The target is a DUF3052 domain-containing protein from Eubacteriales, or possibly one domain of it.

Target sequence: MELLRKLNVKDQKAVLVINPPEEFKHVLALWKDVLSVHENSPIEPHQFVLIFAKDKAQLEQIKPTLKTSMDPGGLIWVSYPKKSSKLYTSDLSRDDFWDAFKELGLEPVRQVALDEDWSALRFKPSNAIKRK

Starting 94-residue minibinder: EEEEEFDEDAEELFYYLSREQLRRFMRGLKGLPSAKARLAASLYADIVAEVGPEVVASMSAEQQAAFFVDKFNEQNFDISEERLLDVFQAMRAQ

Predicted structure:
Amino acid sequence: MELLRKLNVKDQKAVLVINPPEEFKHVLALWKDVLSVHENSPIEPHQFVLIFAKDKAQLEQIKPTLKTSMDPGGLIWVSYPKKSSKLYTSDLSRDDFWDAFKELGLEPVRQVALDEDWSALRFKPSNAIKRK
Amino acid sequence: EEEEEFDEDAEELFYYLSREQLRRFMRGLKGLPSAKARLAASLYADIVAEVGPEVVASMSAEQQAAFFVDKFNEQNFDISEERLLDVFQAMRAQ
Repeated sequence: MELLRKLNVKDQKAVLVINPPEEFKHVLALWKDVLSVHENSPIEPHQFVLIFAKDKAQLEQIKPTLKTSMDPGGLIWVSYPKKSSKLYTSDLSRDDFWDAFKELGLEPVRQVALDEDWSALRFKPSNAIKRK
Repeated sequence: EEEEEFDEDAEELFYYLSREQLRRFMRGLKGLPSAKARLAASLYADIVAEVGPEVVASMSAEQQAAFFVDKFNEQNFDISEERLLDVFQAMRAQ
């Protein structure tokens, strides 16, 4: 609902969610009222992809999956634990994401909080970013 | 002086803040790469939506700097309180 609007969702009909934390699953249950929710099984490209990476190891593991699962014009969000999280300790920082997906041609363009424990970055193809 | 253009997906940034308010915020960050300034503006807009624009408007520039530096650092965005104070003072001088 409000979170979907915050993630720029408008008319996308499905979401691929990779590595959702257990506490996020109640949100996914609510999303099932308005979206087809697919978890961890990226058989086809999706217009809305939300990935959770709790640490650097997970960030590296999701790159091949993202390559086959993303639609270049779609919504690509990658979430990582906040420094302030009481549930997670992570070796990830925002600087780890600047070049993380460069080989996929993606750059970060938005940052929002999903909740008190998770921050999220939206990525877009470099050639789709308007610069002047 | 060139205008920063927001893409067609940026409309959620403007829910509580005008394009001009966000451009002023980004101009205060001129020492940062354009992409980093854009992420800062996104996070700024998200935090304003979380706490309410009226709450933010009731703060002095000094109070805003202290508040936002904590909020930015919580989400792993490293920025100094001094930089934010300069930004908020510049935004008010308009």

Structures and outcomes alike are computed, with each mutation's effect inferred from a predicted interface rather than measured.

The binder's helix 1 offers acidic side chains to the target's R5, K10, R110, R122, K124 and K130. Helix 3 lies across the target's W98 and the strand from P108 to A113. Helix 5 and the following loop meet the target's Y80 and K82 to S84. All mutations are in the binder, and each step is built on and compared with the best design so far.

Problem. What does E5D+D46T, in helices 1 and 3, do?

Solution. It causes a large predicted loss. E5 rested against target K130, while D46 paired with target K6 and hydrogen-bonded to the target's A113 backbone. Threonine cannot make that salt bridge, a possible cause, but the variant has no reliable placement to inspect.

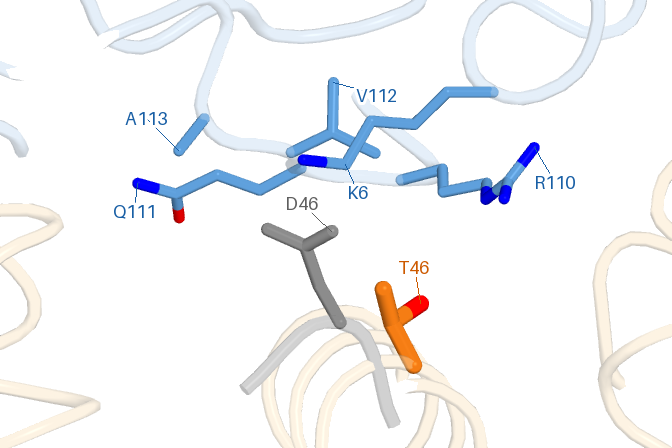
D46T near target K6, V112 and A113, with the old side chain gray, the new one orange and target residues blue. Each close-up shows one of several predicted models, with close polar atoms joined by dashes; the text follows the consensus of the predictions, so the two can differ.

Problem. How does L43I+D46P, both in helix 3, fare?

Solution. A loss is predicted. I43 still touches target Q111, but P46 keeps none of aspartate's contacts. Proline lacks the charge and tends to disrupt helices, making it the likelier cause.

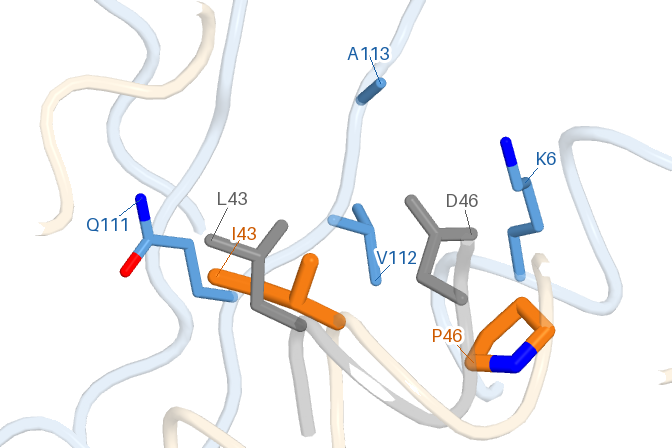
L43I+D46P beside target K6, Q111, V112 and A113.

Problem. What comes of Y15E+E74S, in a loop and helix 5?

Solution. The prediction holds level, so the starting design stays. E15 gains a salt bridge to target R5 as the binder's E12 loses its own. S74 keeps the hydrogen bonds to target K83 and S84, which run backbone to backbone and need no particular side chain.

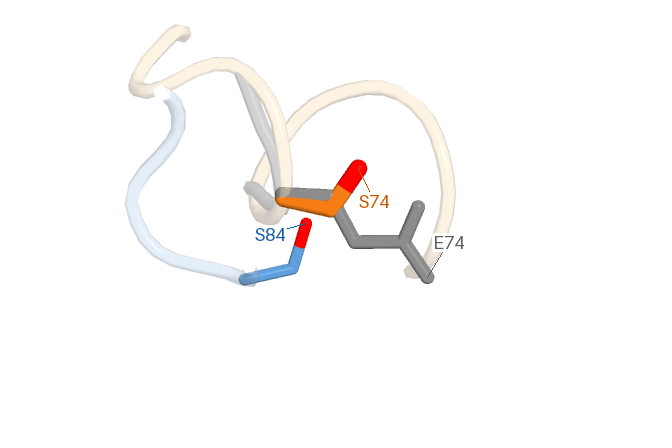
E74S beside target S84.

Problem. What about E74Q+N76G, at the end of helix 5?

Solution. There is no real predicted change, and neither mutation is kept. Q74 retains the backbone bond to target K83. Glycine gives up N76's hydrogen bond and packing at target Y80 and K83, which appear dispensable.

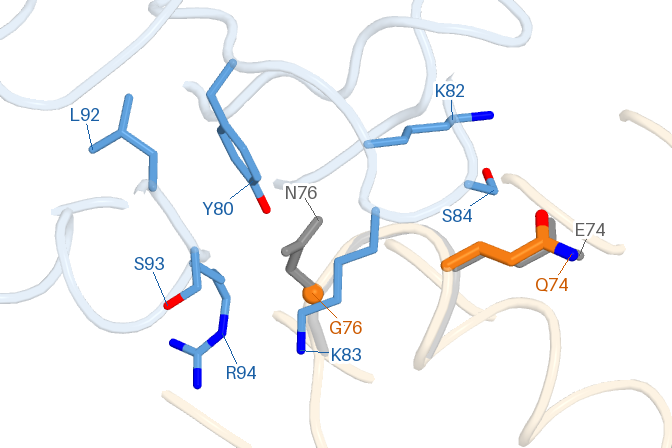
E74Q+N76G near target Y80, K83, S84 and R94.

Problem. How does A10L+E12Q+L17V+Q75N compare?

Solution. The result is a predicted loss. L10 leans on target R110, and V17 stays clear of the interface. Q12 trades a salt bridge with target R5 for a hydrogen bond, and the shorter N75 no longer packs against target A113. The four effects cannot be separated here.

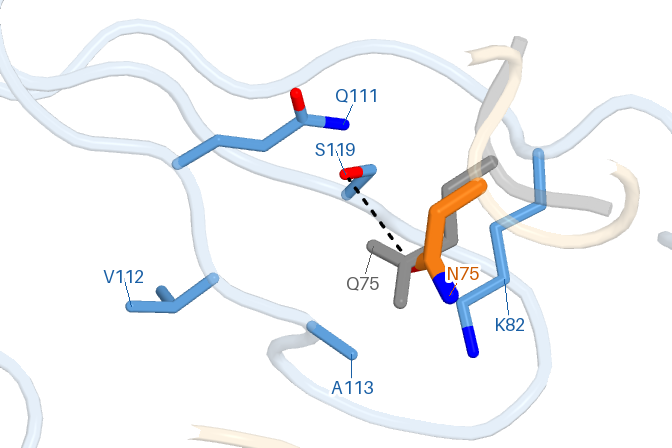
Q75N among target K82, Q111, A113 and S119.

Problem. What happens with A35T+Q75N, in helices 3 and 5?

Solution. The prediction is essentially unchanged, and the pair is set aside. T35 touches target P108 as well as W98. N75 loses packing with target K82 and A113 but still hydrogen-bonds to target S119, suggesting that Q75N alone does not explain the previous loss.

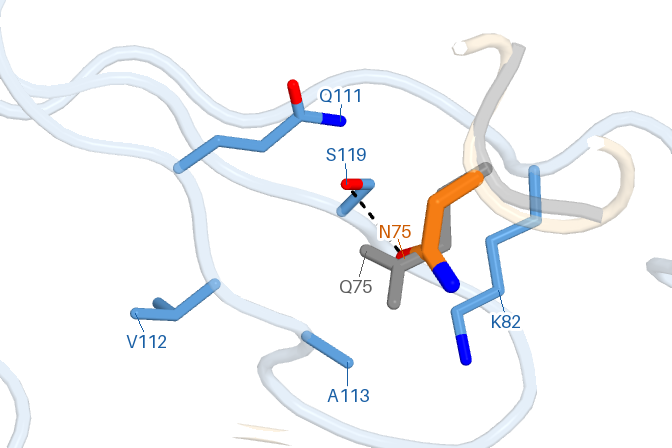
Q75N near target K82, A113 and S119.

Problem. What does N76G+F77V do in the loop after helix 5?

Solution. It yields a predicted gain and becomes the best design so far. Both smaller residues only graze the target, and the binder's K36 no longer sits close to the like charge of target R94. Less bulk may let the binder settle better. N76G brought no gain alongside E74Q, which points toward F77V or the combination.

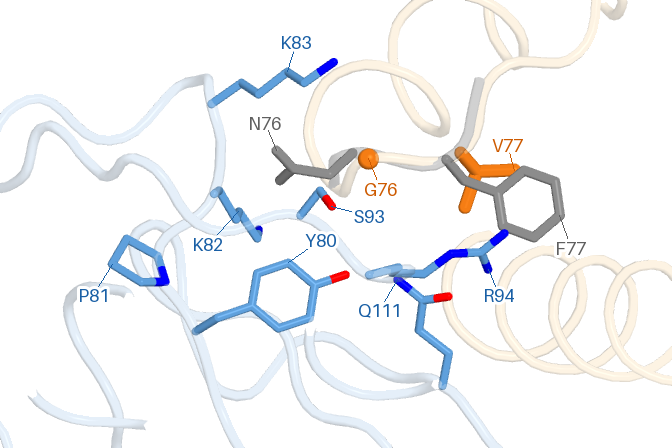
N76G+F77V near target Y80, K83, R94 and Q111.

Problem. Where does D9M+A10L+L13H+Q75N lead?

Solution. It leads to a large predicted loss. M9 abandons D9's salt bridges to target R122 and K124, L10 makes no lasting contact, and the binder's D7 loses its salt bridges too. H13 adds a hydrogen bond to target R110, and N75 keeps one to target S119. Weaker charge pairing along helix 1 is a plausible cause.

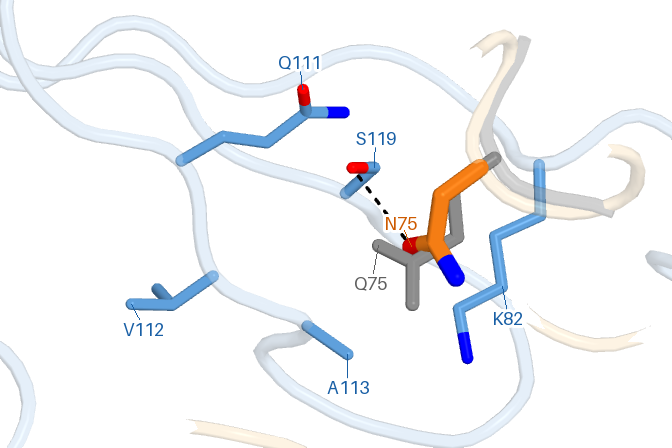
Q75N beside target Q111, A113 and S119.

Problem. What is the effect of E12K+R38N+L43F+Q75N?

Solution. The predicted loss is large, and the binder cannot be placed with confidence. K12 puts a positive charge where glutamate met target R5, N38 shortens a side chain that lay on target V109 and I129, and F43 adds bulk by target Q111. Any of these could contribute.

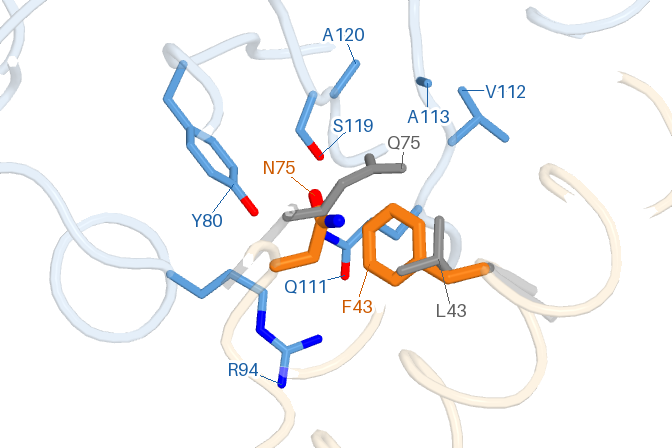
L43F+Q75N laid onto the earlier design's pose, near target Y80, Q111, A113 and S119.

Problem. How does E1S+K36E+E50D+Q75H turn out?

Solution. A gain is predicted, and all four are carried forward. Position 36 still packs against target W98 but swaps a salt bridge with target D95 for one with target R94, despite now sharing D95's charge. H75 preserves glutamine's packing and its hydrogen bond to target S119. S1 brushes target K132, and D50 has no lasting contact. No single mutation can take the credit.

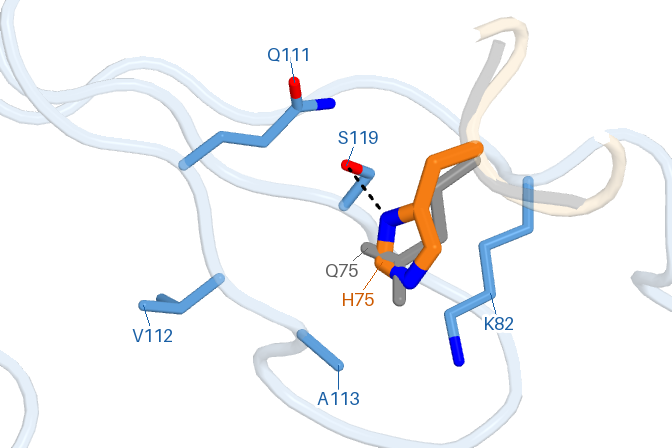
Q75H among target K82, A113 and S119.

Problem. What follows from D7L+R38L, in helices 1 and 3?

Solution. The pair gives a predicted gain and is kept. L38 packs against target V109, which arginine by now only skimmed, and a nonpolar side chain plausibly suits that valine. L7 gives up the salt bridges to target R110 and K124, but the binder's E2 now pairs with both.

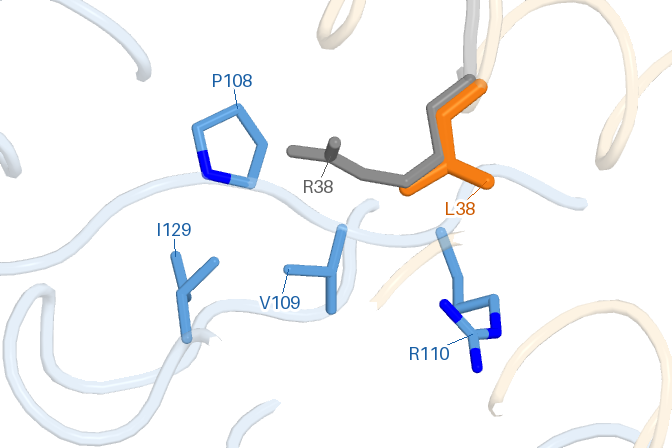
R38L beside target P108, V109 and I129.

Problem. What does E3F+R27E, in helices 1 and 2, change?

Solution. The prediction barely moves, so neither is adopted. These positions make no lasting target contact before or after, which probably explains why such different chemistry is tolerated.

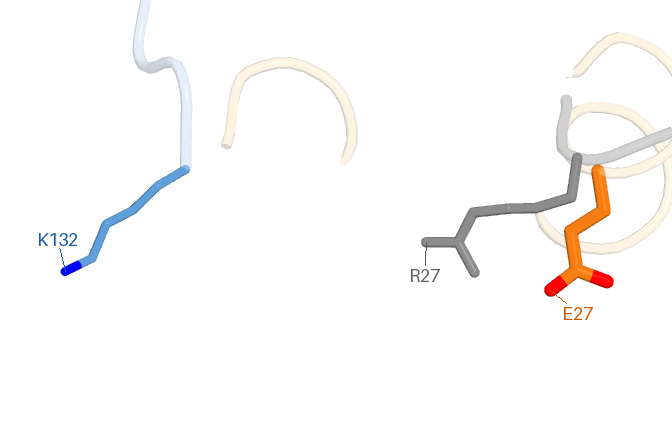
R27E with target K132.

Problem. And E12D+R27K, in the same two helices?

Solution. This is a predicted loss. Position 12 trades its backbone hydrogen bond to target R5 for a salt bridge with target K10, and E2 loses contacts with target V109, R110 and K124. K27 stays off the interface, so the shorter acid is the likelier cause.

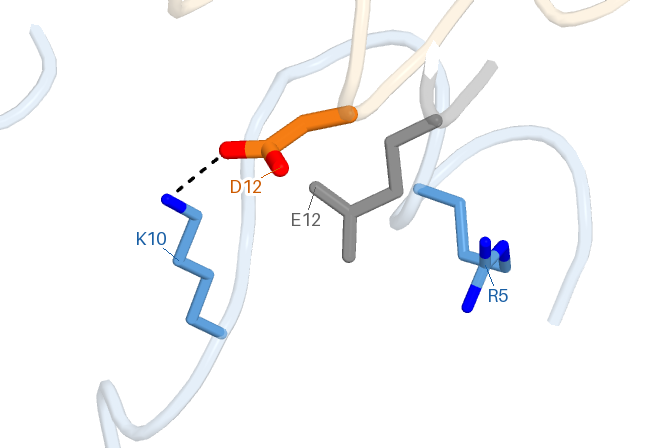
E12D near target R5 and K10.

Problem. How does E2Q+D9E, both in helix 1, do?

Solution. It is a predicted tie, and the best design so far stands. Q2 loses the salt bridges to target R110 and K124 and touches target I129 instead. The longer E9 reaches target R122 as well as R110, perhaps compensating.

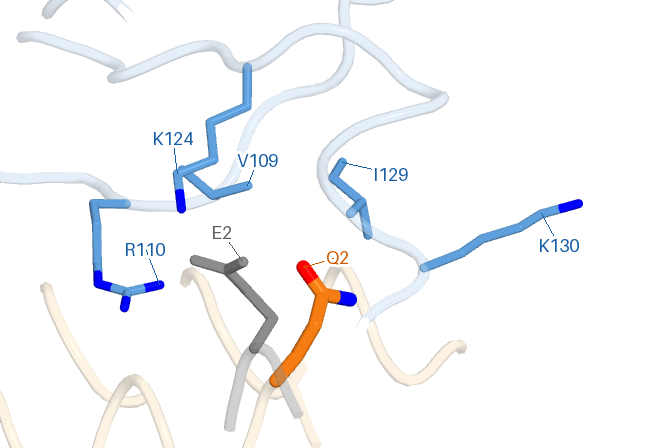
E2Q near target R110, K124 and I129.

Problem. What results from S42K+N73D, in helices 3 and 5?

Solution. A large loss is predicted, with no dependable binding pose. S42 sat against target R110 and hydrogen-bonded to the target's Q111 backbone, whereas N73 only grazed target K83. A long, positive lysine may both crowd and repel that arginine.

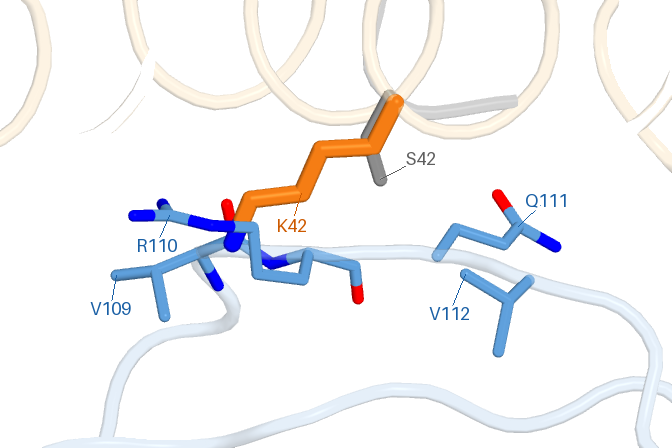
S42K laid onto the earlier design's pose, beside target R110 and Q111.

Problem. What about E2W+L38D, in helices 1 and 3?

Solution. The pair brings a large predicted loss and leaves the binder's placement uncertain. Tryptophan replaces E2's salt bridges with bulk, and aspartate puts a charge where leucine met target V109. Since E2Q was tolerated alongside D9E, the missing salt bridges are probably not the whole explanation.

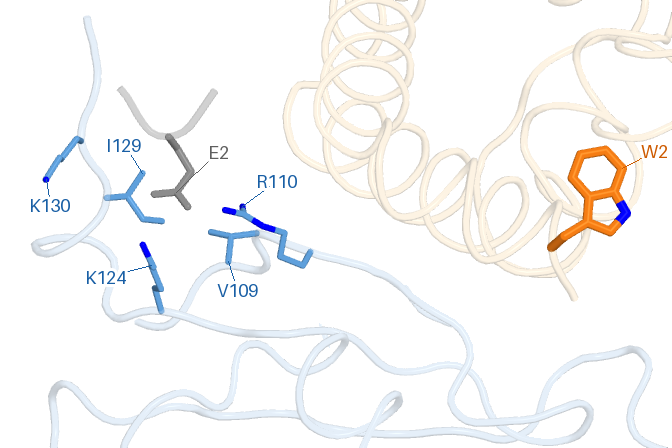
E2W laid onto the earlier design's pose, near target V109, R110 and K124.

Problem. How does F6S+L43E, again in helices 1 and 3, compare?

Solution. It shows a large predicted loss. S6 gives up phenylalanine's packing on target R110, and several E2 contacts go too. E43 keeps the backbone bond to target Q111 but no longer packs against it or target V112. Losing two hydrophobic contacts likely matters.

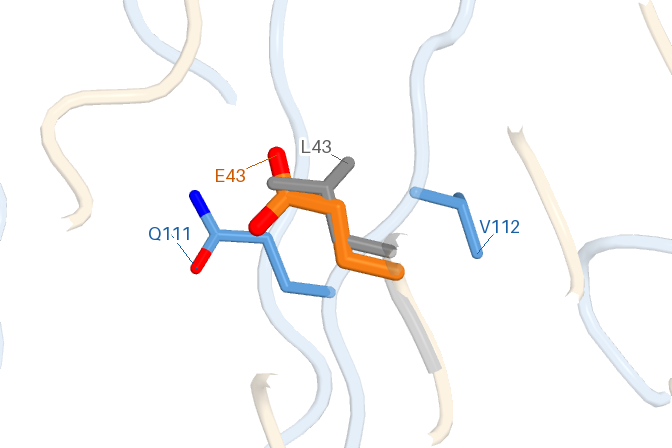
L43E beside target Q111 and V112.

Problem. What does F6E+E74D, in helices 1 and 5, do?

Solution. The prediction is a loss. E6 leaves target R110 for target V109, K124 and K130, apparently displacing E2, while D74 adds hydrogen bonds at target K83 and S84. The new contacts do not explain the result, though the missing aromatic ring may.

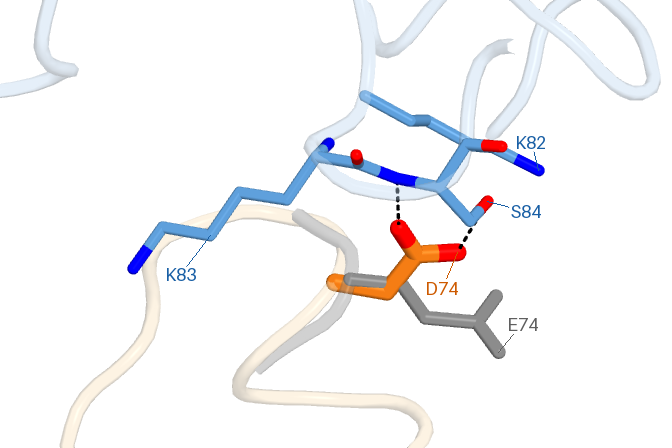
E74D beside target K82, K83 and S84.

The best design overall carries E1S+D7L+K36E+R38L+E50D+Q75H+N76G+F77V. It has a confidently modelled interface and is a large predicted gain over the start.

Final sequence: SEEEEFLEDAEELFYYLSREQLRRFMRGLKGLPSAEALLAASLYADIVADVGPEVVASMSAEQQAAFFVDKFNEHGVDISEERLLDVFQAMRAQ

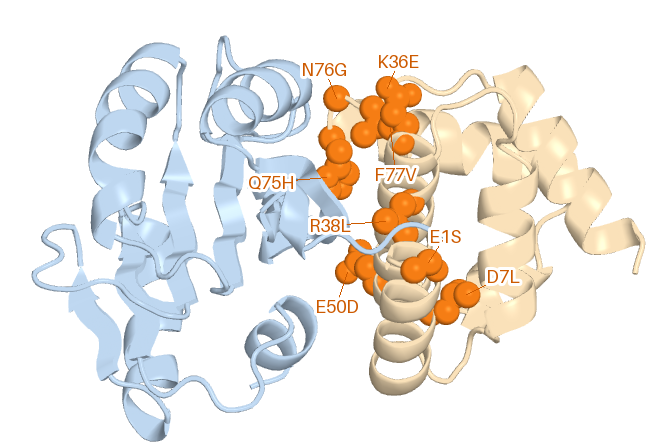
The final complex, with the target pale blue, the binder pale orange and side chains that differ from the start as orange spheres.

The predictions favor a binder whose helix 3 fits closely along the target's P108 to A113 strand. That means leucines at 38, 39 and 43, a small serine at 42 beside target R110, and aspartate at 46 for target K6 and A113. On helix 1, they favor acids at 2, 5 and 9 facing target R110 and K124, phenylalanine at 6 and glutamate at 12 by target R5. Binder position 75 suits a polar side chain, such as histidine, that both packs and hydrogen-bonds to target S119. Small residues suit 76 and 77, while 74 works mainly through its backbone.

The predictions disfavor lysine beside the target's arginines, acids in place of the hydrophobic residues at 6, 38 and 43, and giving up D46. Because mutations always came in groups, these preferences are inferences, and extra salt bridges or hydrogen bonds do not by themselves ensure a predicted gain.